# Side-chain swaps in a nanobody against a lipoic acid-binding regulatory protein

The target was a lipoic acid-binding regulatory protein from Aeromonadales, possibly a single domain of it. The site spanned a helical face, neighbouring strands and loops, and both ends of the chain.

Target sequence: MFMTDSYNKLEKLMEFPCVVGFRVIVDASIVNSLVEVEKAINEVEAGIMQKITDEPRKSSKGNYVSYTIPVKVNKADNLKLLYEKISALPCVKHVI

Starting nanobody (VHH): QVQLVESGGGLVQAGGSLRLSCAASGRGYRPTIMGWFRQAPGKEREFVAVVVTKSGTTDYAHSVKGRFTISRDNAKNTVYLQMNSLKPEDTAVYYCAVVARDLRGIPHFYWGQGTQVTVSS

In silico complex, binder last:
Amino acid sequence: MFMTDSYNKLEKLMEFPCVVGFRVIVDASIVNSLVEVEKAINEVEAGIMQKITDEPRKSSKGNYVSYTIPVKVNKADNLKLLYEKISALPCVKHVI
Amino acid sequence: QVQLVESGGGLVQAGGSLRLSCAASGRGYRPTIMGWFRQAPGKEREFVAVVVTKSGTTDYAHSVKGRFTISRDNAKNTVYLQMNSLKPEDTAVYYCAVVARDLRGIPHFYWGQGTQVTVSS
């Protein structure tokens, strides 16, 4: 999770709209994790999640799977809200 | 999409040095801003350093000025972080951050997976 100062620095570096590749790490044992992540993304703004084109990456022990999820972020407030909503999901270990 | 490969992390004694690298690749993407953030256990992610690729303009977190230097190799789309005079409080996972524009000029933002830096006393 970003601190207020780090968020402000990141926001100043970005131009919106911007496609952000969220790196979402989920528990490999939980089924339908991507469905839950997509639902959380759509709660911020419908239709902003783009097609995932990168292969998922498994952790060395196979306990976690990492996805890079492209999301069209139309304004800075949505970036913060996306991190909050995705990271709050029970299936999500970490969002980078 | 843009792929980021970070390297150069590791264990080092206080006062030592490390050099981090982050290579950005992706056909049809042009990096415009490259930088580093870090996150220590139990703390929020914080800004470390950034470079604007075209102008070469840099900026640093106050806590690292004079010790860390960001640089880039535009031919390889690679950014480096030279970390000197390392302190235990520099211990963190270091994340590469890249803004790259696609062929339509749309900005895309990406994080690397992170590389661990551990500074022992």

Structures and outcomes alike came from a predictive model of the interface, with nothing measured in a laboratory. Each round was compared with the best design so far, called the reference. All swaps were in the binder, and numbering is sequential along each chain, not by an antibody scheme.

## The helical face and the CDR3 strand

In round 1, Val50Ala in CDR2 raised predicted affinity and was carried forward. Valine had rested against Leu13 of the target's helix, which alanine only grazed. Framework Trp111 gained contact with target Leu10, and Arg45 a hydrogen bond to the backbone of target Val95, so the smaller side chain may have let the binder settle differently.

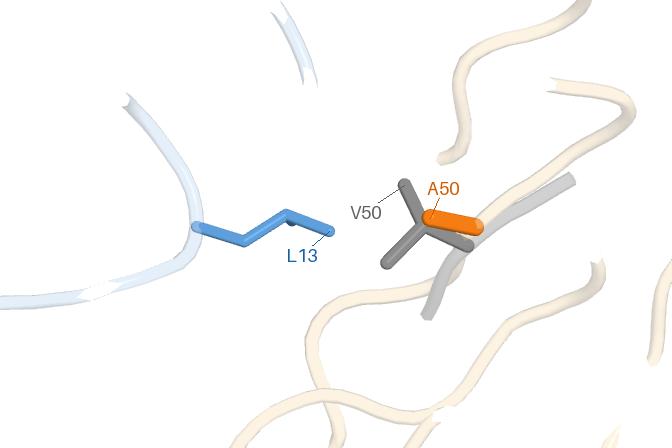
Val50Ala beside target Leu13, with the old side chain gray, the new one orange and the target blue. The close-ups each come from a single predicted structure, whose polar contacts are dashed; the text goes by what most predictions agree on, which may be fewer bonds.

Round 2 combined Arg101Leu, His108Tyr and Phe109Asn in CDR3 and was strongly disfavored by the calculation. In the reference, Arg101 formed a salt bridge with target Glu15, and His108 lay against target Val19. Phe109 contacted target Leu10, Met14 and Val20 while pairing, strand-like, with the backbone of target Val19 and Gly21. The variant could not be placed reliably, perhaps because it lacked both the charge pair and that hydrophobic anchor.

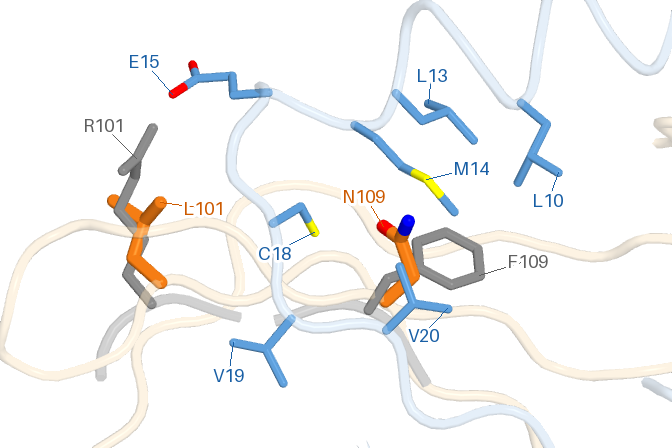
Phe109Asn and Arg101Leu, overlaid on the earlier pose near target Leu10, Met14, Glu15 and Val20.

With Tyr110Glu in round 3, predicted affinity fell sharply. The tyrosine had covered target Gly21, whereas glutamate only brushed target Gly21 and Thr68. Glycine leaves a strand's surface exposed, which probably suited a broad ring better than a carboxylate.

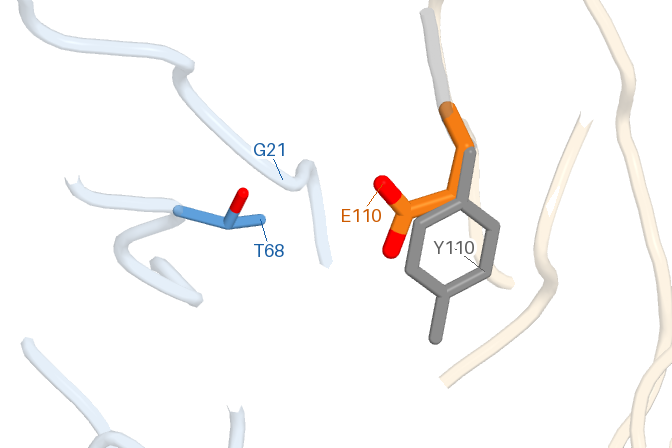
Tyr110Glu with target Gly21 and Thr68.

Arg101Lys, Phe109Asn and Tyr110Met made the round 4 design much less likely to bind, by the model. Lysine kept the salt bridge, and methionine lay over target Gly21 and Thr68. Asn109 preserved the backbone pairing but lost target Leu10, making this small polar residue a plausible, though not isolated, cause.

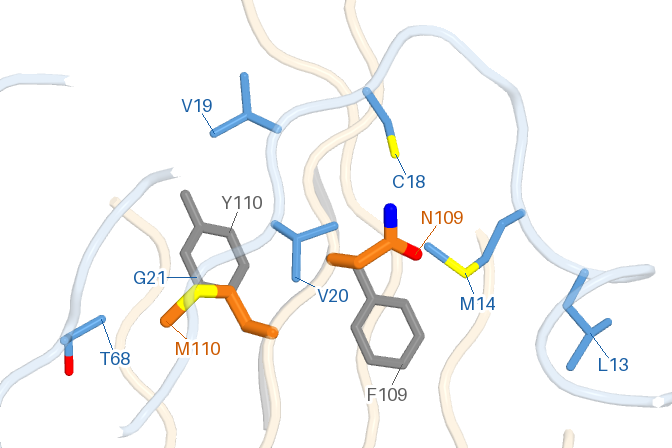
Phe109Asn and Tyr110Met near target Met14, Val20, Gly21 and Thr68.

Round 5 introduced Ala50Asp, Val99Ile and Phe109Leu, and the calculation favored them, so all three entered the reference. Asp50 formed a salt bridge with target Lys9, already a partner of binder Asp59. In CDR3, Ile99 kept valine's contact with target Leu13 and also reached target Met14, while Leu109 retained phenylalanine's partners. Charge pairing and fuller packing could both have contributed.

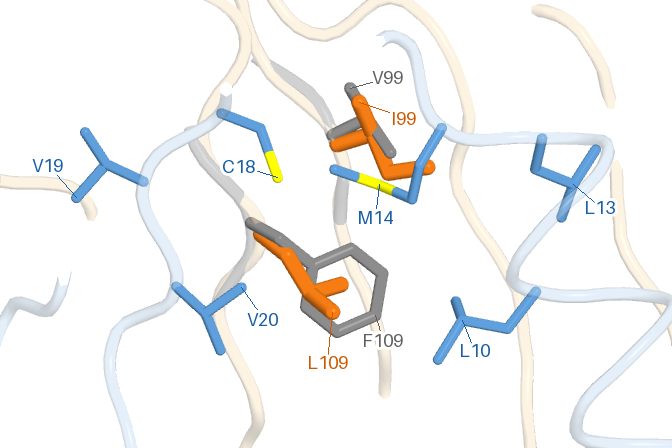
Phe109Leu and Val99Ile among target Leu10, Leu13, Met14 and Val20.

## CDR3 along the target's loop and strand

Predicted affinity fell in round 6, with Arg101Gln and Leu103Glu. Glutamine gave up the salt bridge to target Glu15 and found no lasting replacement. Position 103 had no persistent partner before or after, although making CDR3 more negative near a target glutamate may also have been costly.

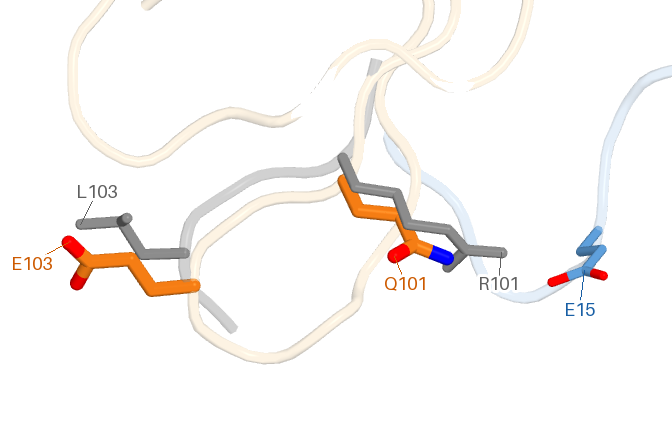
Arg101Gln and Leu103Glu with target Glu15.

Round 7, Arg101Lys with Leu109Ile, was disfavored by the calculation. The salt bridge and backbone pairing survived, but Ile109 lost target Leu10 and Val20, and binder Ile99 lost target Met14. Isoleucine branches closer to the backbone than leucine and probably filled this hydrophobic patch less well.

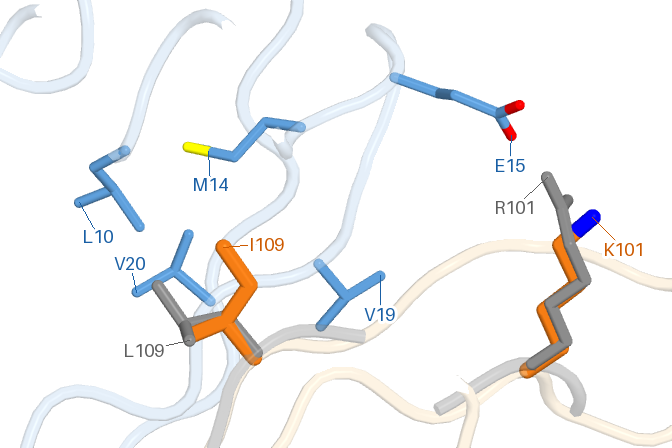
Leu109Ile and Arg101Lys near target Leu10, Met14, Glu15 and Val20.

In round 8, Ile33Met in CDR1, Asp50Ile and Leu109Val left the design less likely to bind, by the model. Met33 kept the contact with target Leu13. Ile50 also leaned on that leucine but could not pair with target Lys9, and the shorter Val109 no longer reached target Leu10. Either loss could explain the decline.

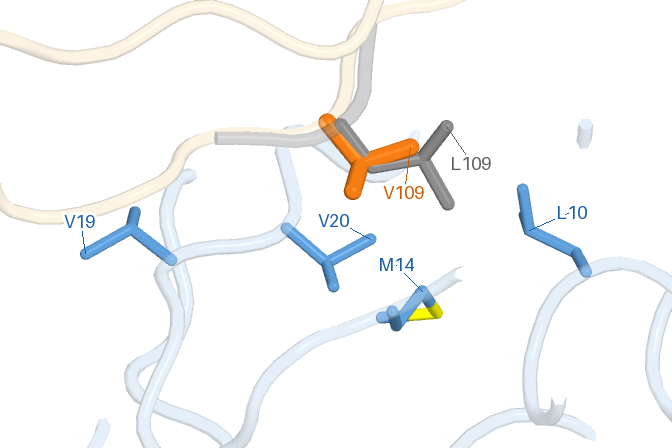
Leu109Val with target Leu10, Met14, Val19 and Val20.

Pro107Leu alone, in round 9, lowered predicted affinity greatly. Proline had nestled against target Glu15 and Cys18 while its backbone bonded to target Val19. With leucine, that backbone also bonded to target Gly21 and the binder shifted, separating Asp50 from target Lys9 and Arg45 from target Val95 and Ile96. Proline's rigid ring may have held CDR3 in register.

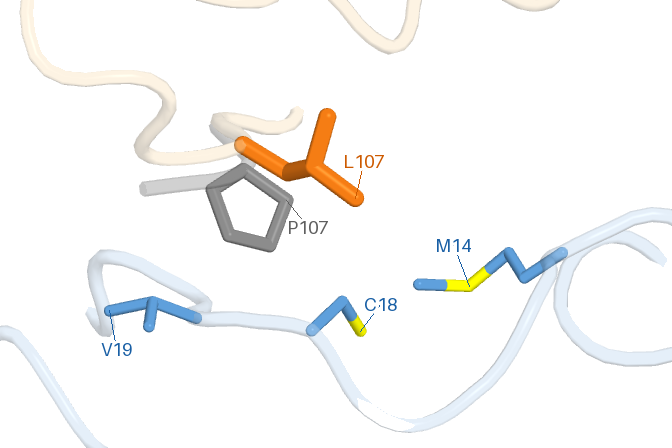
Pro107Leu near target Met14, Cys18 and Val19, with the old binder overlaid on the new pose.

Round 10 paired Arg101Tyr with His108Gly, and predicted affinity fell. Tyrosine replaced the salt bridge to target Glu15 with a hydrogen bond. Glycine surrendered most of histidine's contact with target Val19, and its flexibility may have loosened the paired strand.

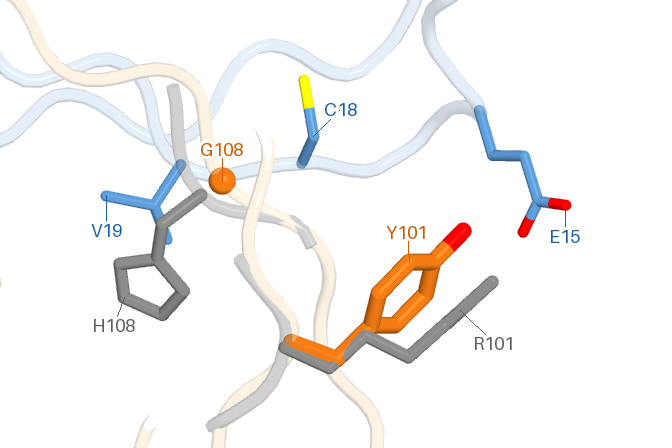
Arg101Tyr and His108Gly with target Glu15, Cys18 and Val19.

## The hydrophobic patch between helix and strand

The calculation strongly disfavored Leu109Lys in round 11. Leucine had sat among target Leu10, Met14 and Val20, and with lysine no dependable complex emerged. The likely reason was the cost of burying a charge among nonpolar side chains.

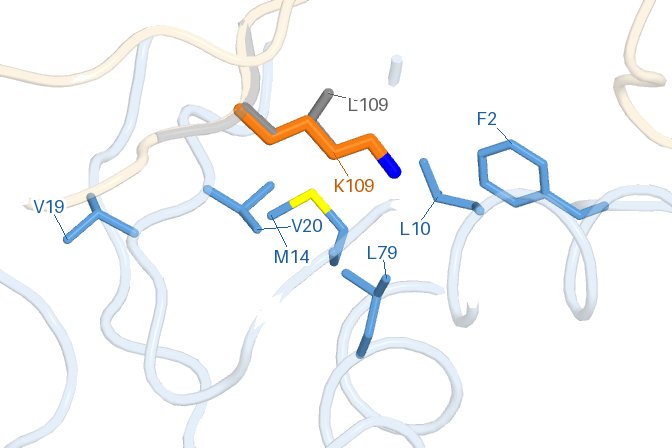
Leu109Lys, overlaid on the earlier pose among target Phe2, Leu10, Met14, Val20 and Leu79.

Round 12 brought Arg101Ser, Pro107Lys and Leu109Met, and a large fall in predicted affinity. Ser101 lost target Glu15, and Met109 kept target Leu10 but lost its other packing and its original backbone partners. Lys107 bonded to the backbone of target Val19 and Gly21 in a displaced pose. The resemblance to round 9 suggested that removing proline drove the shift.

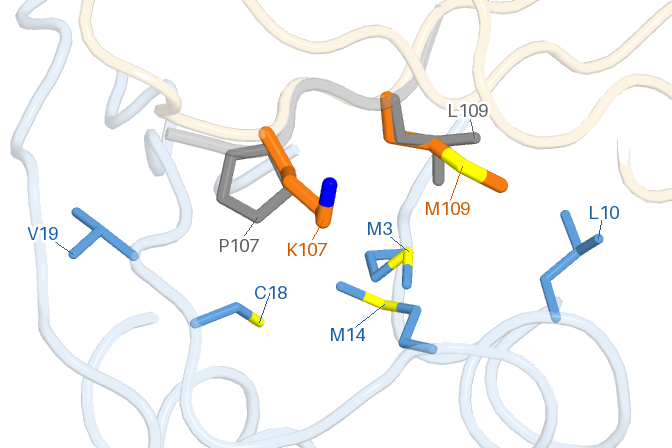
Leu109Met and Pro107Lys near target Leu10, Met14 and Cys18, with the old binder overlaid on the new pose.

After Asp59Gly, Pro107Val and Leu109Met in round 13, binding was far less likely, by the model. Glycine removed a CDR2 salt bridge to target Lys9. The binder moved again, with Val107 taking over the backbone pairing and Met109 lying against target Tyr7 and Leu10. New bonds from binder Arg104 to target Thr53 and Asp54 evidently did not compensate.

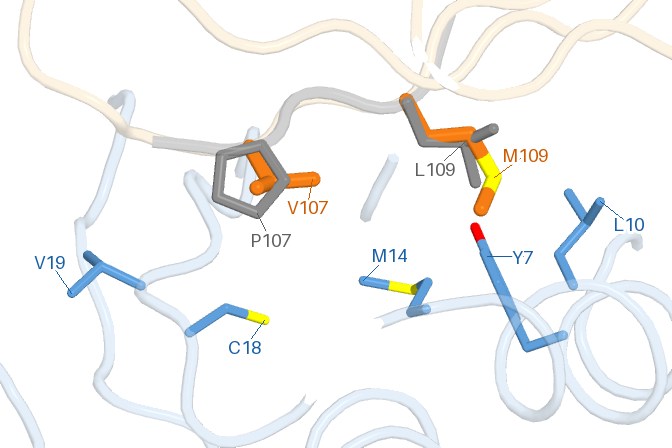
Leu109Met and Pro107Val near target Tyr7, Leu10 and Val19, with the old binder overlaid on the new pose.

Round 14, comprising Asp50Glu, Arg101Tyr and Leu109Arg, was heavily disfavored by the calculation. The binder's placement was too uncertain to read new contacts. Arginine put a charge where leucine had met the hydrophobic patch, echoing round 11, although the other swaps could have contributed.

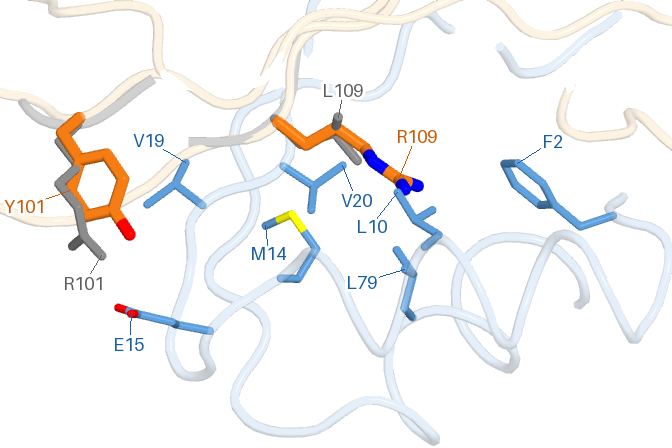
Leu109Arg and Arg101Tyr, overlaid on the earlier pose near target Leu10, Met14, Glu15 and Val20.

In round 15, Leu109Pro sent predicted affinity steeply down, and no trustworthy arrangement was found. Proline lacks both leucine's reach and a backbone amide hydrogen, so it probably undermined the packing as well as the pairing with target Val19 and Gly21.

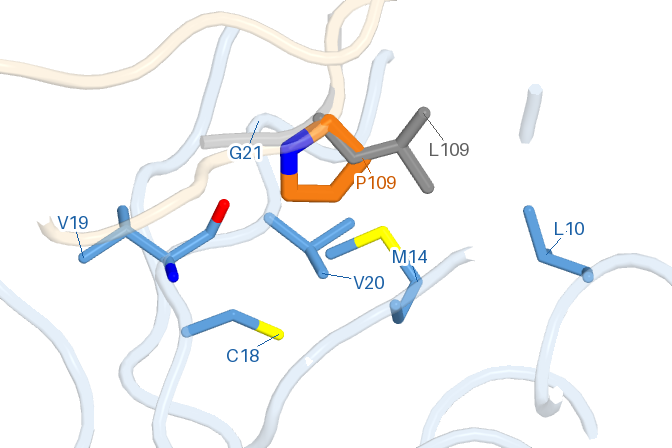
Leu109Pro, overlaid on the earlier pose near target Leu10, Met14, Val19 and Gly21.

## CDR2 and the flanks of CDR3

Asp50Gln, Ile99Pro and Pro107Thr, in round 16, were strongly disfavored by the calculation. The replaced residues had engaged the target at Lys9, at Leu13 and Met14, and at Glu15, Cys18 and Val19, respectively. With all three altered and no reliable structure, the contacts could not explain which mattered most.

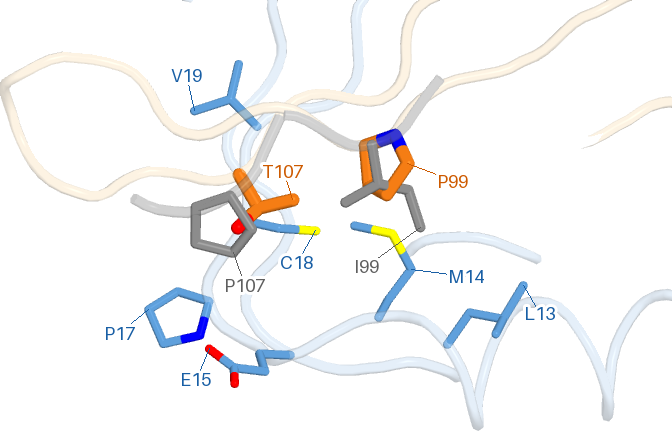
Pro107Thr and Ile99Pro, overlaid on the earlier pose near target Leu13, Met14, Glu15 and Cys18.

Round 17 made the Asp50Gln swap alone, and predicted affinity dropped sharply. Glutamine rested on target Leu13 instead of pairing with target Lys9, and binder Ile99 lost target Met14. This supported a role for aspartate's charge, but size or polarity probably mattered too, since alanine had been serviceable and the isoleucine variant had suffered less.

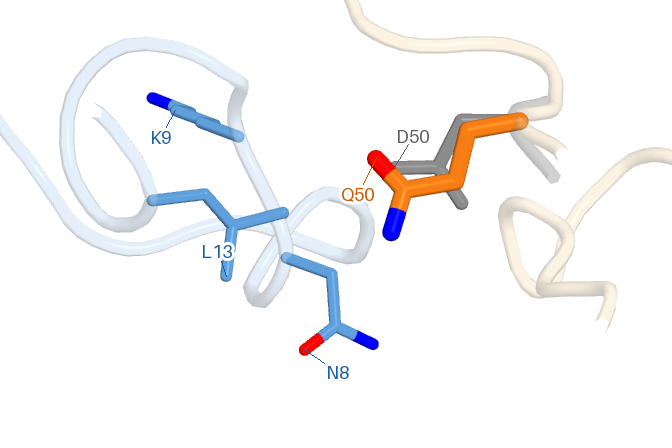
Asp50Gln with target Asn8, Lys9 and Leu13.

In round 18, Arg101Tyr and Ile106Met made the design more likely to bind, by the model, and both were kept. Tyr101 exchanged the salt bridge with target Glu15 for a hydrogen bond. Met106 settled against target Pro17 and Val19, which isoleucine had only skimmed. The longer, flexible side chain plausibly helped, but neither swap was tried alone.

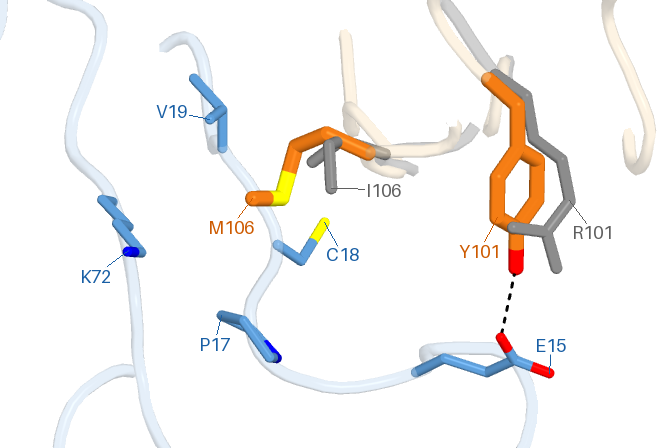
Ile106Met and Arg101Tyr near target Glu15, Pro17 and Val19.

## The whole interface

The round 18 design was the best overall, with predicted affinity far above that of the start. It carried Val50Asp, Val99Ile, Arg101Tyr, Ile106Met and Phe109Leu.

Final sequence: QVQLVESGGGLVQAGGSLRLSCAASGRGYRPTIMGWFRQAPGKEREFVADVVTKSGTTDYAHSVKGRFTISRDNAKNTVYLQMNSLKPEDTAVYYCAVIAYDLRGMPHLYWGQGTQVTVSS

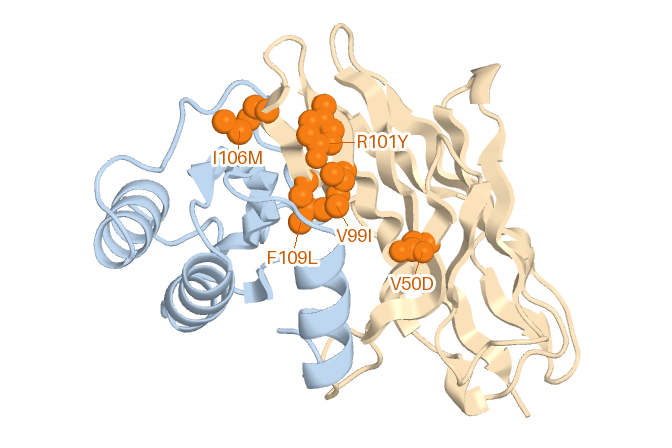
The final complex, with the target pale blue, the binder pale orange and side chains that differ from the start as orange spheres.

The predictions favored a CDR3 paired with the backbone of target Val19 and Gly21, with proline at binder position 107 and leucine or phenylalanine at 109 reaching target Leu10, Met14 and Val20. Around this core, the preferred design placed Ile99 on target Leu13 and Met14, Met106 and His108 on target Val19, and Tyr110 over target Gly21. It offered target Glu15 a long hydrogen-bond donor at 101, and target Lys9 aspartates at 50 and 59. Framework Glu44, Arg45 and Trp111 held the target's chain ends but were never varied.

The predictions argued most clearly against lysine or proline at 109, replacing Pro107, glutamate at 110 and glutamine at 50. On the weaker evidence of combined swaps, they also disfavored arginine, asparagine or β-branched residues at 109, glycine at 108, and side chains at 101 that failed to reach target Glu15.